# Fitting a minibinder to an aryl-sulfate sulfotransferase

How should a small protein grip a surface where oily and charged side chains lie side by side? Burying nonpolar groups releases water favorably, whereas charged groups give up their water at a cost. A largely helical site on an aryl-sulfate sulfotransferase from Rhodobacterales poses this problem to a 73-residue helical minibinder.

Target sequence: MRPRKRSLILNGHNTSVSLEDLFWEELKNIAKEEELSINQLVAKIDESRNFEKSGLATELREFVLKHHLKKK

Starting binder: HLSPEEKKRRRRLRRLFRVFFRYEYKKAKRNGISDAELLRRMTRFLIENGGEEPGAIEILLEVFDEEIALLNQ

This is the structural model for those sequences.
């Protein structure tokens, strides 16, 4: 399964991120649980990331994994 | 015995780890990282992000072993 480009609008600007279908679908599911749009959820994650160490795609993959590692 | 909810969670986590492992493995090979070092890095990620429960570590080890075995065939 390879990453595919996903179009986003972050802070009023067109941006893309490359994510595998499995991670993208899970990110959408998490957004739905929190009653956010996908753009809103990604914007929140983007604001909190350490831009010195990782890109947005890496942070999104890790966010999905962290969500599923937290039991309950 | 695992509840139906826990079985579903473990199945989902296993799928996520399999995709995550394959991505990380490609990076590791490009950068000359050994299989053992890759396992250490992935285990550290789990521990640092609340994966200390036995179920999560067990899933990582199973996926790692399965994927390495497939690569050697």
């Amino acid at each position: 399964m390879r990453p595919r480009k996903r179009s986003l609008i972050l802070n009023g600007h067109n941006t893309s991120v490359s994510l595998e279908d499995l991670f993208w679908e899970e990110l959408k599911n998490i957004a739905k649980e929190e009653e956010l749009s996908i753009n809103q959820l990604v914007a929140k994650i983007d604001e909190s990331r350490n831009f010195e160490k990782s890109g947005l795609a890496t942070e999104l993959r890790e966010f999905v994994l962290k969500h599923h590692l937290k039991k309950k | 015995h695992l509840s139906p909810e826990e079985k579903k969670r473990r199945r989902r986590l296993r799928r996520l780890f399999r995709v995550f492992f394959r991505y990380e493995y490609k990076k590791a090979k490009r950068n000359g990282i050994s299989d053992a070092e890759l396992l250490r890095r992935m285990t550290r990620f789990l521990i640092e992000n609340g994966g200390e429960e036995p179920g999560a570590i067990e899933i990582l080890l199973e996926v790692f072993d399965e994927e390495i075995a497939l690569l050697n065939q």

All structures and binding changes described here are computed, not measured. Each mutant carries one substitution in the binder and is compared with the template, meaning the best design so far.

## Val19 to Phe

Does an aromatic ring suit this position in the binder's first helix?

Result: Predicted binding is reduced, and Val19 stays. Valine rests against target Glu20, Leu22 and Phe23. The ring may be too bulky for that space, but the mutant cannot be placed reliably, so its contacts are unknown.

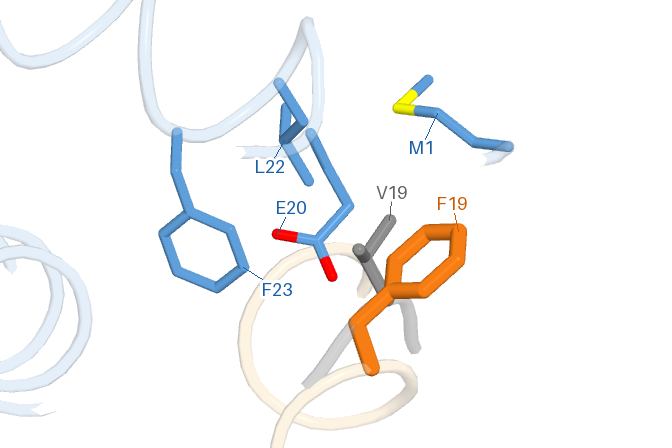
Val19 to Phe, with the old side chain in gray, the new one in orange, and target Met1, Glu20, Leu22 and Phe23 in blue. Only one of the repeated predictions is pictured each time, with dashes for its possible hydrogen bonds; only those that persist from model to model count as bonds in the text.

## Arg12 to Met

What happens when a charged side chain in the first helix becomes nonpolar?

Result: Predicted binding is greatly improved, and this mutant becomes the template. Arginine forms a salt bridge with target Glu26 and lies against His68; methionine packs against both. Binder Val19 also gains contact with target Met1, and binder Phe20 with target Phe23. Methionine probably covers this patch without the cost of partly burying a charge.

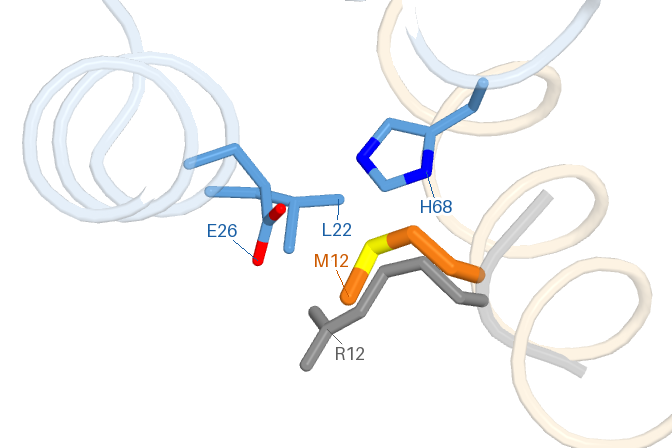
Arg12 to Met beside target Leu22, Glu26 and His68.

## Arg9 to Tyr

How does replacing the arginine one turn earlier with tyrosine fare?

Result: The calculation disfavors it, so Arg9 remains. Arginine hydrogen-bonds to the backbone of target His68 and Leu69. Tyrosine keeps the His68 bond and leans on target His68 and Lys72, while binder Glu6 gains a salt bridge to that lysine. These gains apparently fail to offset losing the Leu69 bond and the Val19 and Phe20 contacts that came with Met12.

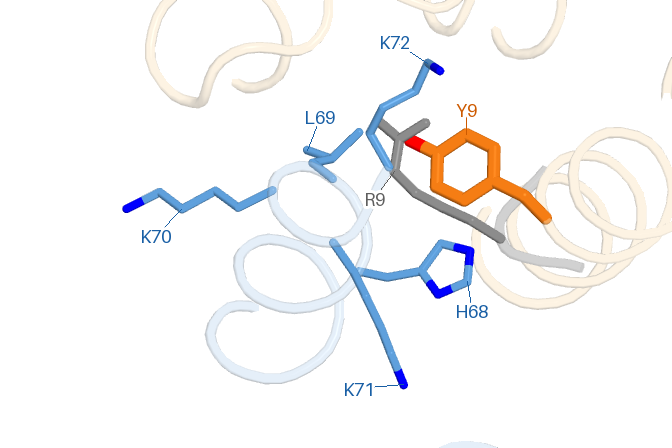
Arg9 to Tyr beside the target stretch from His68 to Lys72.

## Leu16 to Val

Does the length of this hydrophobic side chain matter?

Result: Predicted binding is sharply reduced, and Leu16 is kept. Leucine spans target Leu22, Phe23, Val64, Leu65 and His68. The shorter valine no longer reaches Val64 or His68, which likely leaves a gap in the middle of the interface.

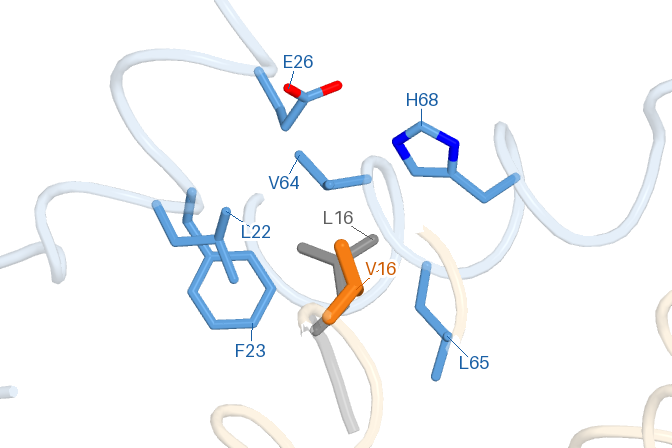
Leu16 to Val among target Leu22, Phe23, Glu26, Val64, Leu65 and His68.

## Glu52 to Ala

What follows from removing a negative charge in a binder loop?

Result: Predicted binding is essentially unchanged, and the template keeps Glu52. Neither side chain makes lasting contact with the target, so there seems little to gain or lose.

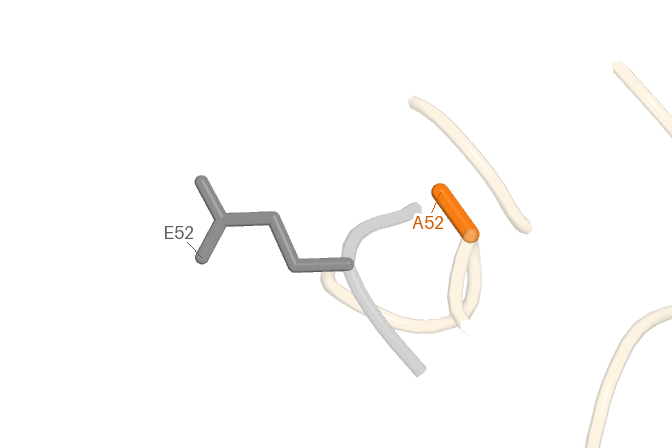
Glu52 to Ala, with no target residue near enough to draw.

## Pro54 to Ile

What about exchanging a nearby loop proline for isoleucine?

Result: The substitution is favored by the calculation and joins Met12 in the template. Proline has no stable contact with the target, whereas isoleucine reaches target Leu69, which binder Leu46 now touches as well. Covering this leucine more fully is a plausible source of the gain.

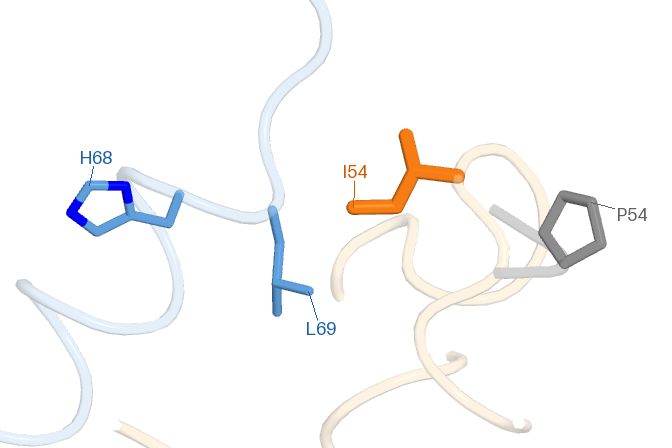
Pro54 to Ile near target His68 and Leu69, with the old binder superimposed on the new pose.

## Met12 to Tyr

How does a ring bearing a hydroxyl compare with methionine?

Result: It is strongly disfavored by the calculation, and Met12 stays. Tyrosine hydrogen-bonds to target Glu26 and packs against it and Leu22, but gives up methionine's contact with His68. Binder Leu13 also loses target Leu69. Together with the arginine comparison, this suggests that flexible nonpolar packing matters more here than a polar bond to Glu26.

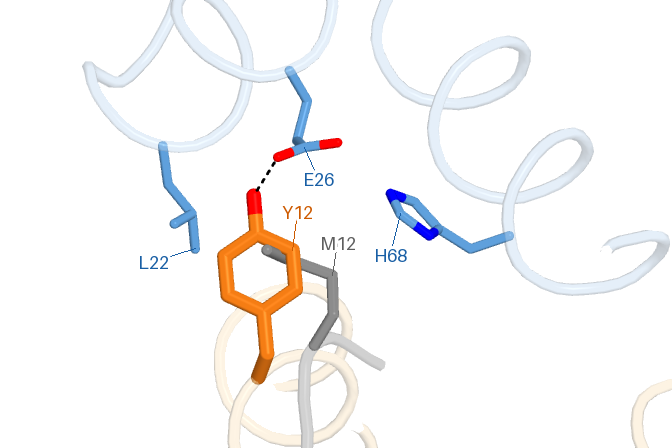
Met12 to Tyr beside target Leu22, Glu26 and His68.

## Arg15 to Pro

What does proline do at this point in the first helix?

Result: Predicted binding is greatly reduced, so Arg15 is retained. Both residues touch target Leu22, but contacts shift farther along. Binder Phe20 loses target Phe23 and Arg61, and binder Tyr23 leaves target Pro3 while gaining hydrogen bonds to Glu20 and Arg61. Proline lacks a backbone amide hydrogen and probably distorts the helix.

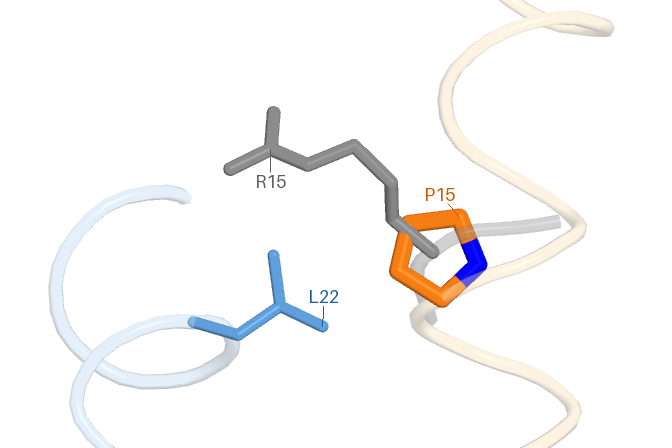
Arg15 to Pro next to target Leu22.

## Leu13 to His

Can histidine take over from this leucine?

Result: The calculation strongly disfavors the mutant, and Leu13 remains. Leucine sits against target His68 and Leu69. A polar ring may suit that spot poorly, though the mutant yields no dependable bound structure to inspect.

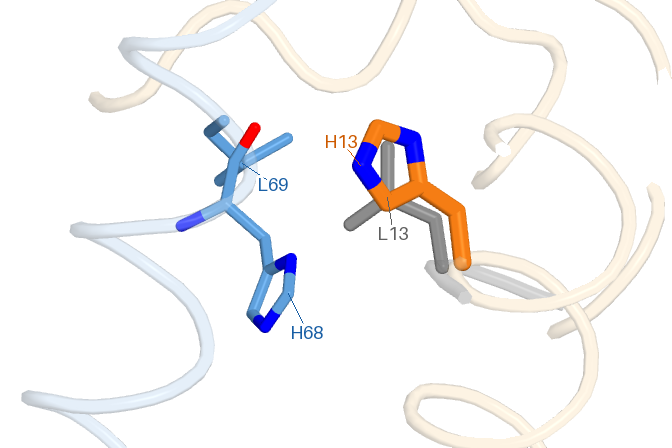
Leu13 to His beside target His68 and Leu69.

## Gly50 to Leu

What if a loop glycine acquires a hydrophobic side chain?

Result: Predicted binding is much reduced, and Gly50 is kept. Either residue only grazes target Leu69, so the local contacts offer no explanation. Elsewhere, binder Phe20 loses target Phe23 and Arg61, and binder Tyr23 loses target Pro3. The loop may need a backbone shape that glycine adopts more easily.

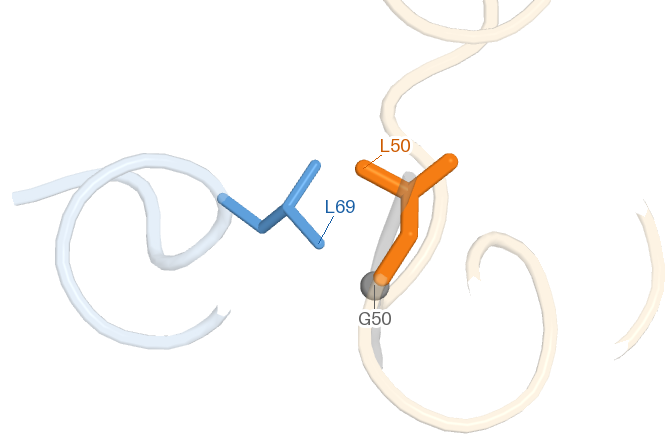
Gly50 to Leu near target Leu69.

## Val19 to Lys

How does a positive charge fare close to target Glu20?

Result: It is heavily disfavored by the calculation, leaving Val19 in place. Valine packs against target Met1, Glu20 and Phe23, while lysine merely brushes Met1, Leu22 and Phe23 and forms no salt bridge. Binder Phe20 and Tyr23 lose the same contacts as in the preceding mutant. The position appears to prefer a compact nonpolar group.

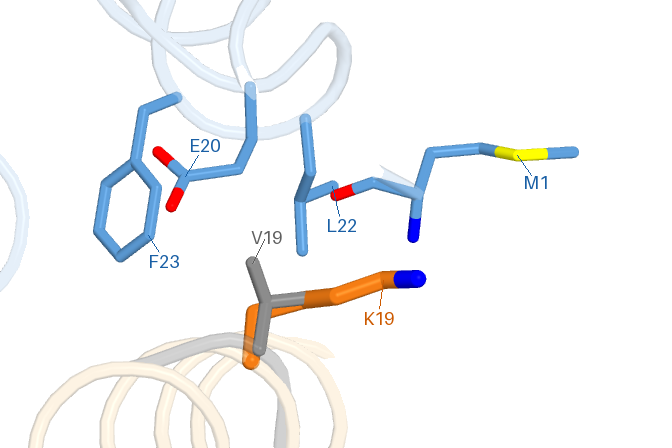
Val19 to Lys among target Met1, Glu20, Leu22 and Phe23.

## Phe20 to Trp

Is there room for a larger ring at the next position?

Result: Predicted binding is improved, and Trp20 enters the template. Tryptophan keeps phenylalanine's contacts with target Phe23 and Leu65 but not Arg61. Binder Val19 gains target Leu22, while binder Leu16 loses target Leu65. The broader ring may cover the hydrophobic patch better, although the contacts alone do not settle the reason.

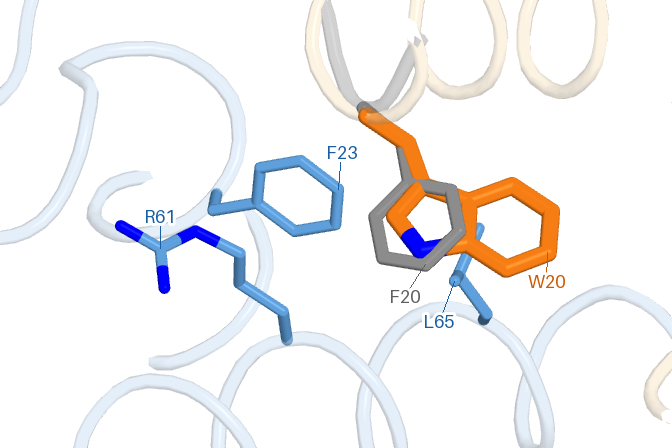
Phe20 to Trp beside target Phe23, Arg61 and Leu65.

## Phe17 to Leu

Does this binder position need to be aromatic?

Result: Predicted binding is about the same, and Phe17 stays. Phenylalanine rests on target Leu65, which leucine hardly reaches. Meanwhile, binder Glu53 gains a salt bridge with target Lys71. Either the changes balance or the ring contributes little.

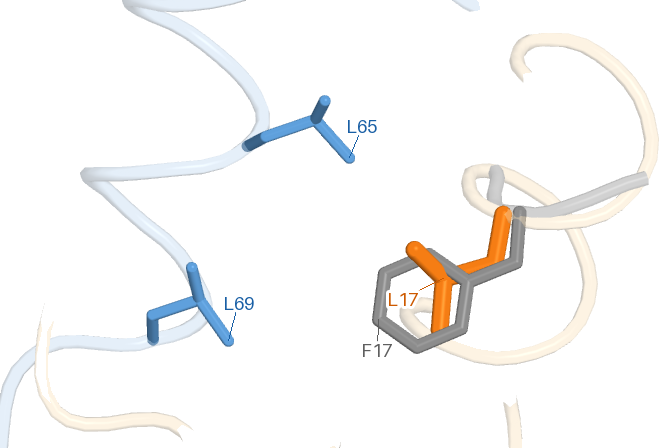
Phe17 to Leu near target Leu65 and Leu69.

## Val19 to Ile

What difference does one extra carbon make?

Result: The calculation has no clear preference, so the template retains Val19. Both side chains contact target Met1, Glu20, Leu22 and Phe23, consistent with either one fitting. New contacts from binder Met12 to target Leu22 and from binder Leu16 to target Leu65 bring no evident advantage.

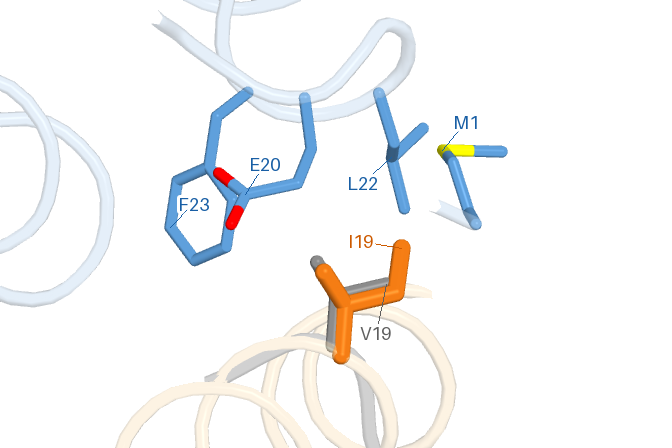
Val19 to Ile among target Met1, Glu20, Leu22 and Phe23.

## Asn49 to Tyr

How does a larger polar side chain behave in the second helix?

Result: Predicted binding is effectively unchanged, and Asn49 remains. Both residues lie against target Lys66, and tyrosine adds a hydrogen bond to it. That bond may simply replace one that the lysine makes with water.

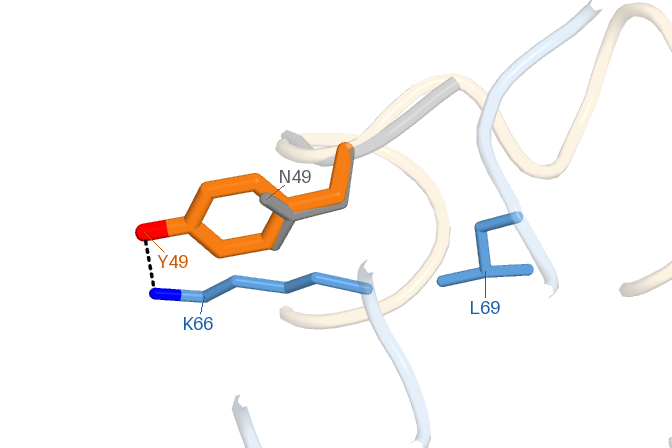
Asn49 to Tyr beside target Lys66 and Leu69.

## Arg15 to Glu

What does reversing this charge do?

Result: The mutant is neither favored nor disfavored by the calculation, and Arg15 stays. Arginine's packing against target Leu22 dwindles to a glancing touch with glutamate. This tolerance suggests that proline's penalty here comes from the backbone rather than from losing arginine.

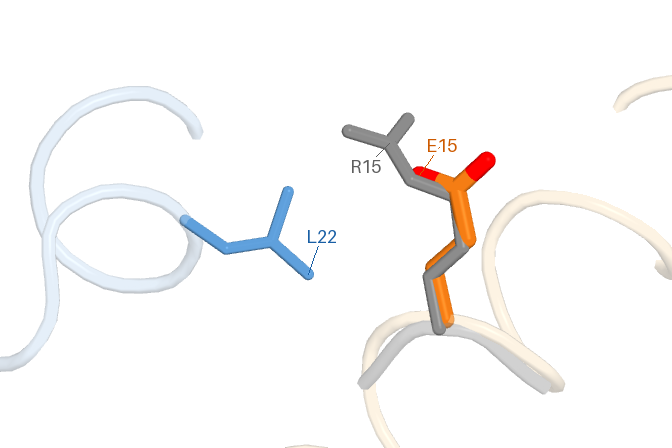
Arg15 to Glu next to target Leu22.

## Glu58 to Lys

Does a charge reversal in the third helix have an effect?

Result: Predicted binding is roughly unchanged, and Glu58 is kept. Neither residue engages the target steadily, which probably explains the indifference.

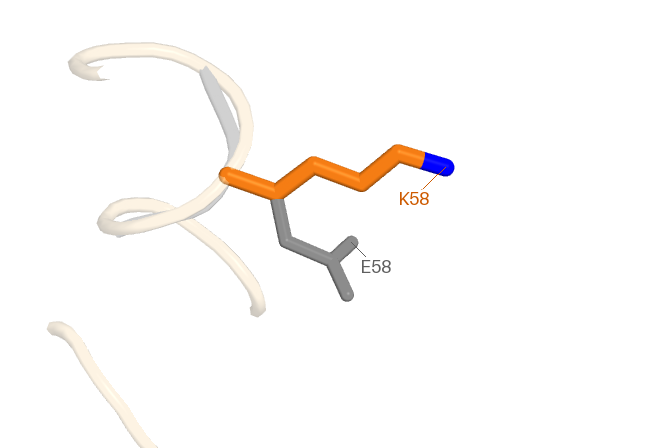
Glu58 to Lys, with no target residue close enough to show.

## What this target wants from a binder

The best design combines Arg12 to Met, Pro54 to Ile and Phe20 to Trp. Its interface is modelled with confidence, and its predicted binding is greatly improved over the start.

Final binder: HLSPEEKKRRRMLRRLFRVWFRYEYKKAKRNGISDAELLRRMTRFLIENGGEEIGAIEILLEVFDEEIALLNQ

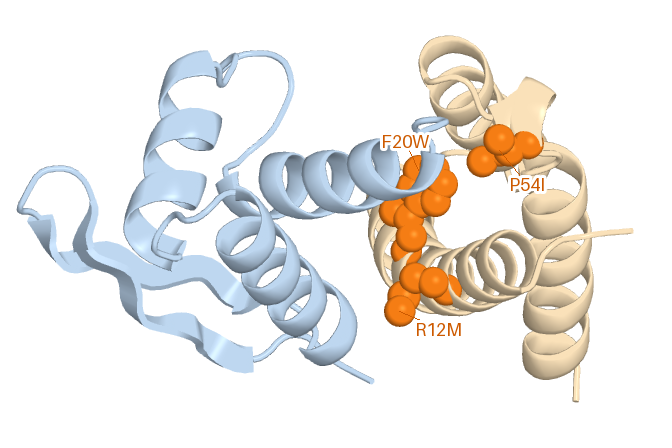
The final complex, with the target in pale blue, the binder in pale orange and the substituted side chains as orange spheres.

The predictions favor a nonpolar face on the binder's first helix, matched in size to the surface around target Leu22, Phe23, Val64, Leu65 and His68. That face has a flexible methionine at 12, leucines at 13 and 16, valine or isoleucine at 19 and a broad tryptophan at 20. Beside it, the predictions favor Arg9 for hydrogen bonds to the target backbone, and a hydrophobic Ile54 that joins binder Leu46 over target Leu69.

The calculation argues against arginine or tyrosine at binder position 12, tyrosine at 9, histidine at 13, a shorter side chain at 16, and phenylalanine or lysine at 19. It also disfavors proline at 15 and leucine in place of Gly50, probably for backbone reasons. The charge changes at 15, 52 and 58 and the added hydrogen bond at 49 make little predicted difference, so well-fitted nonpolar packing appears to be the more promising route at this site.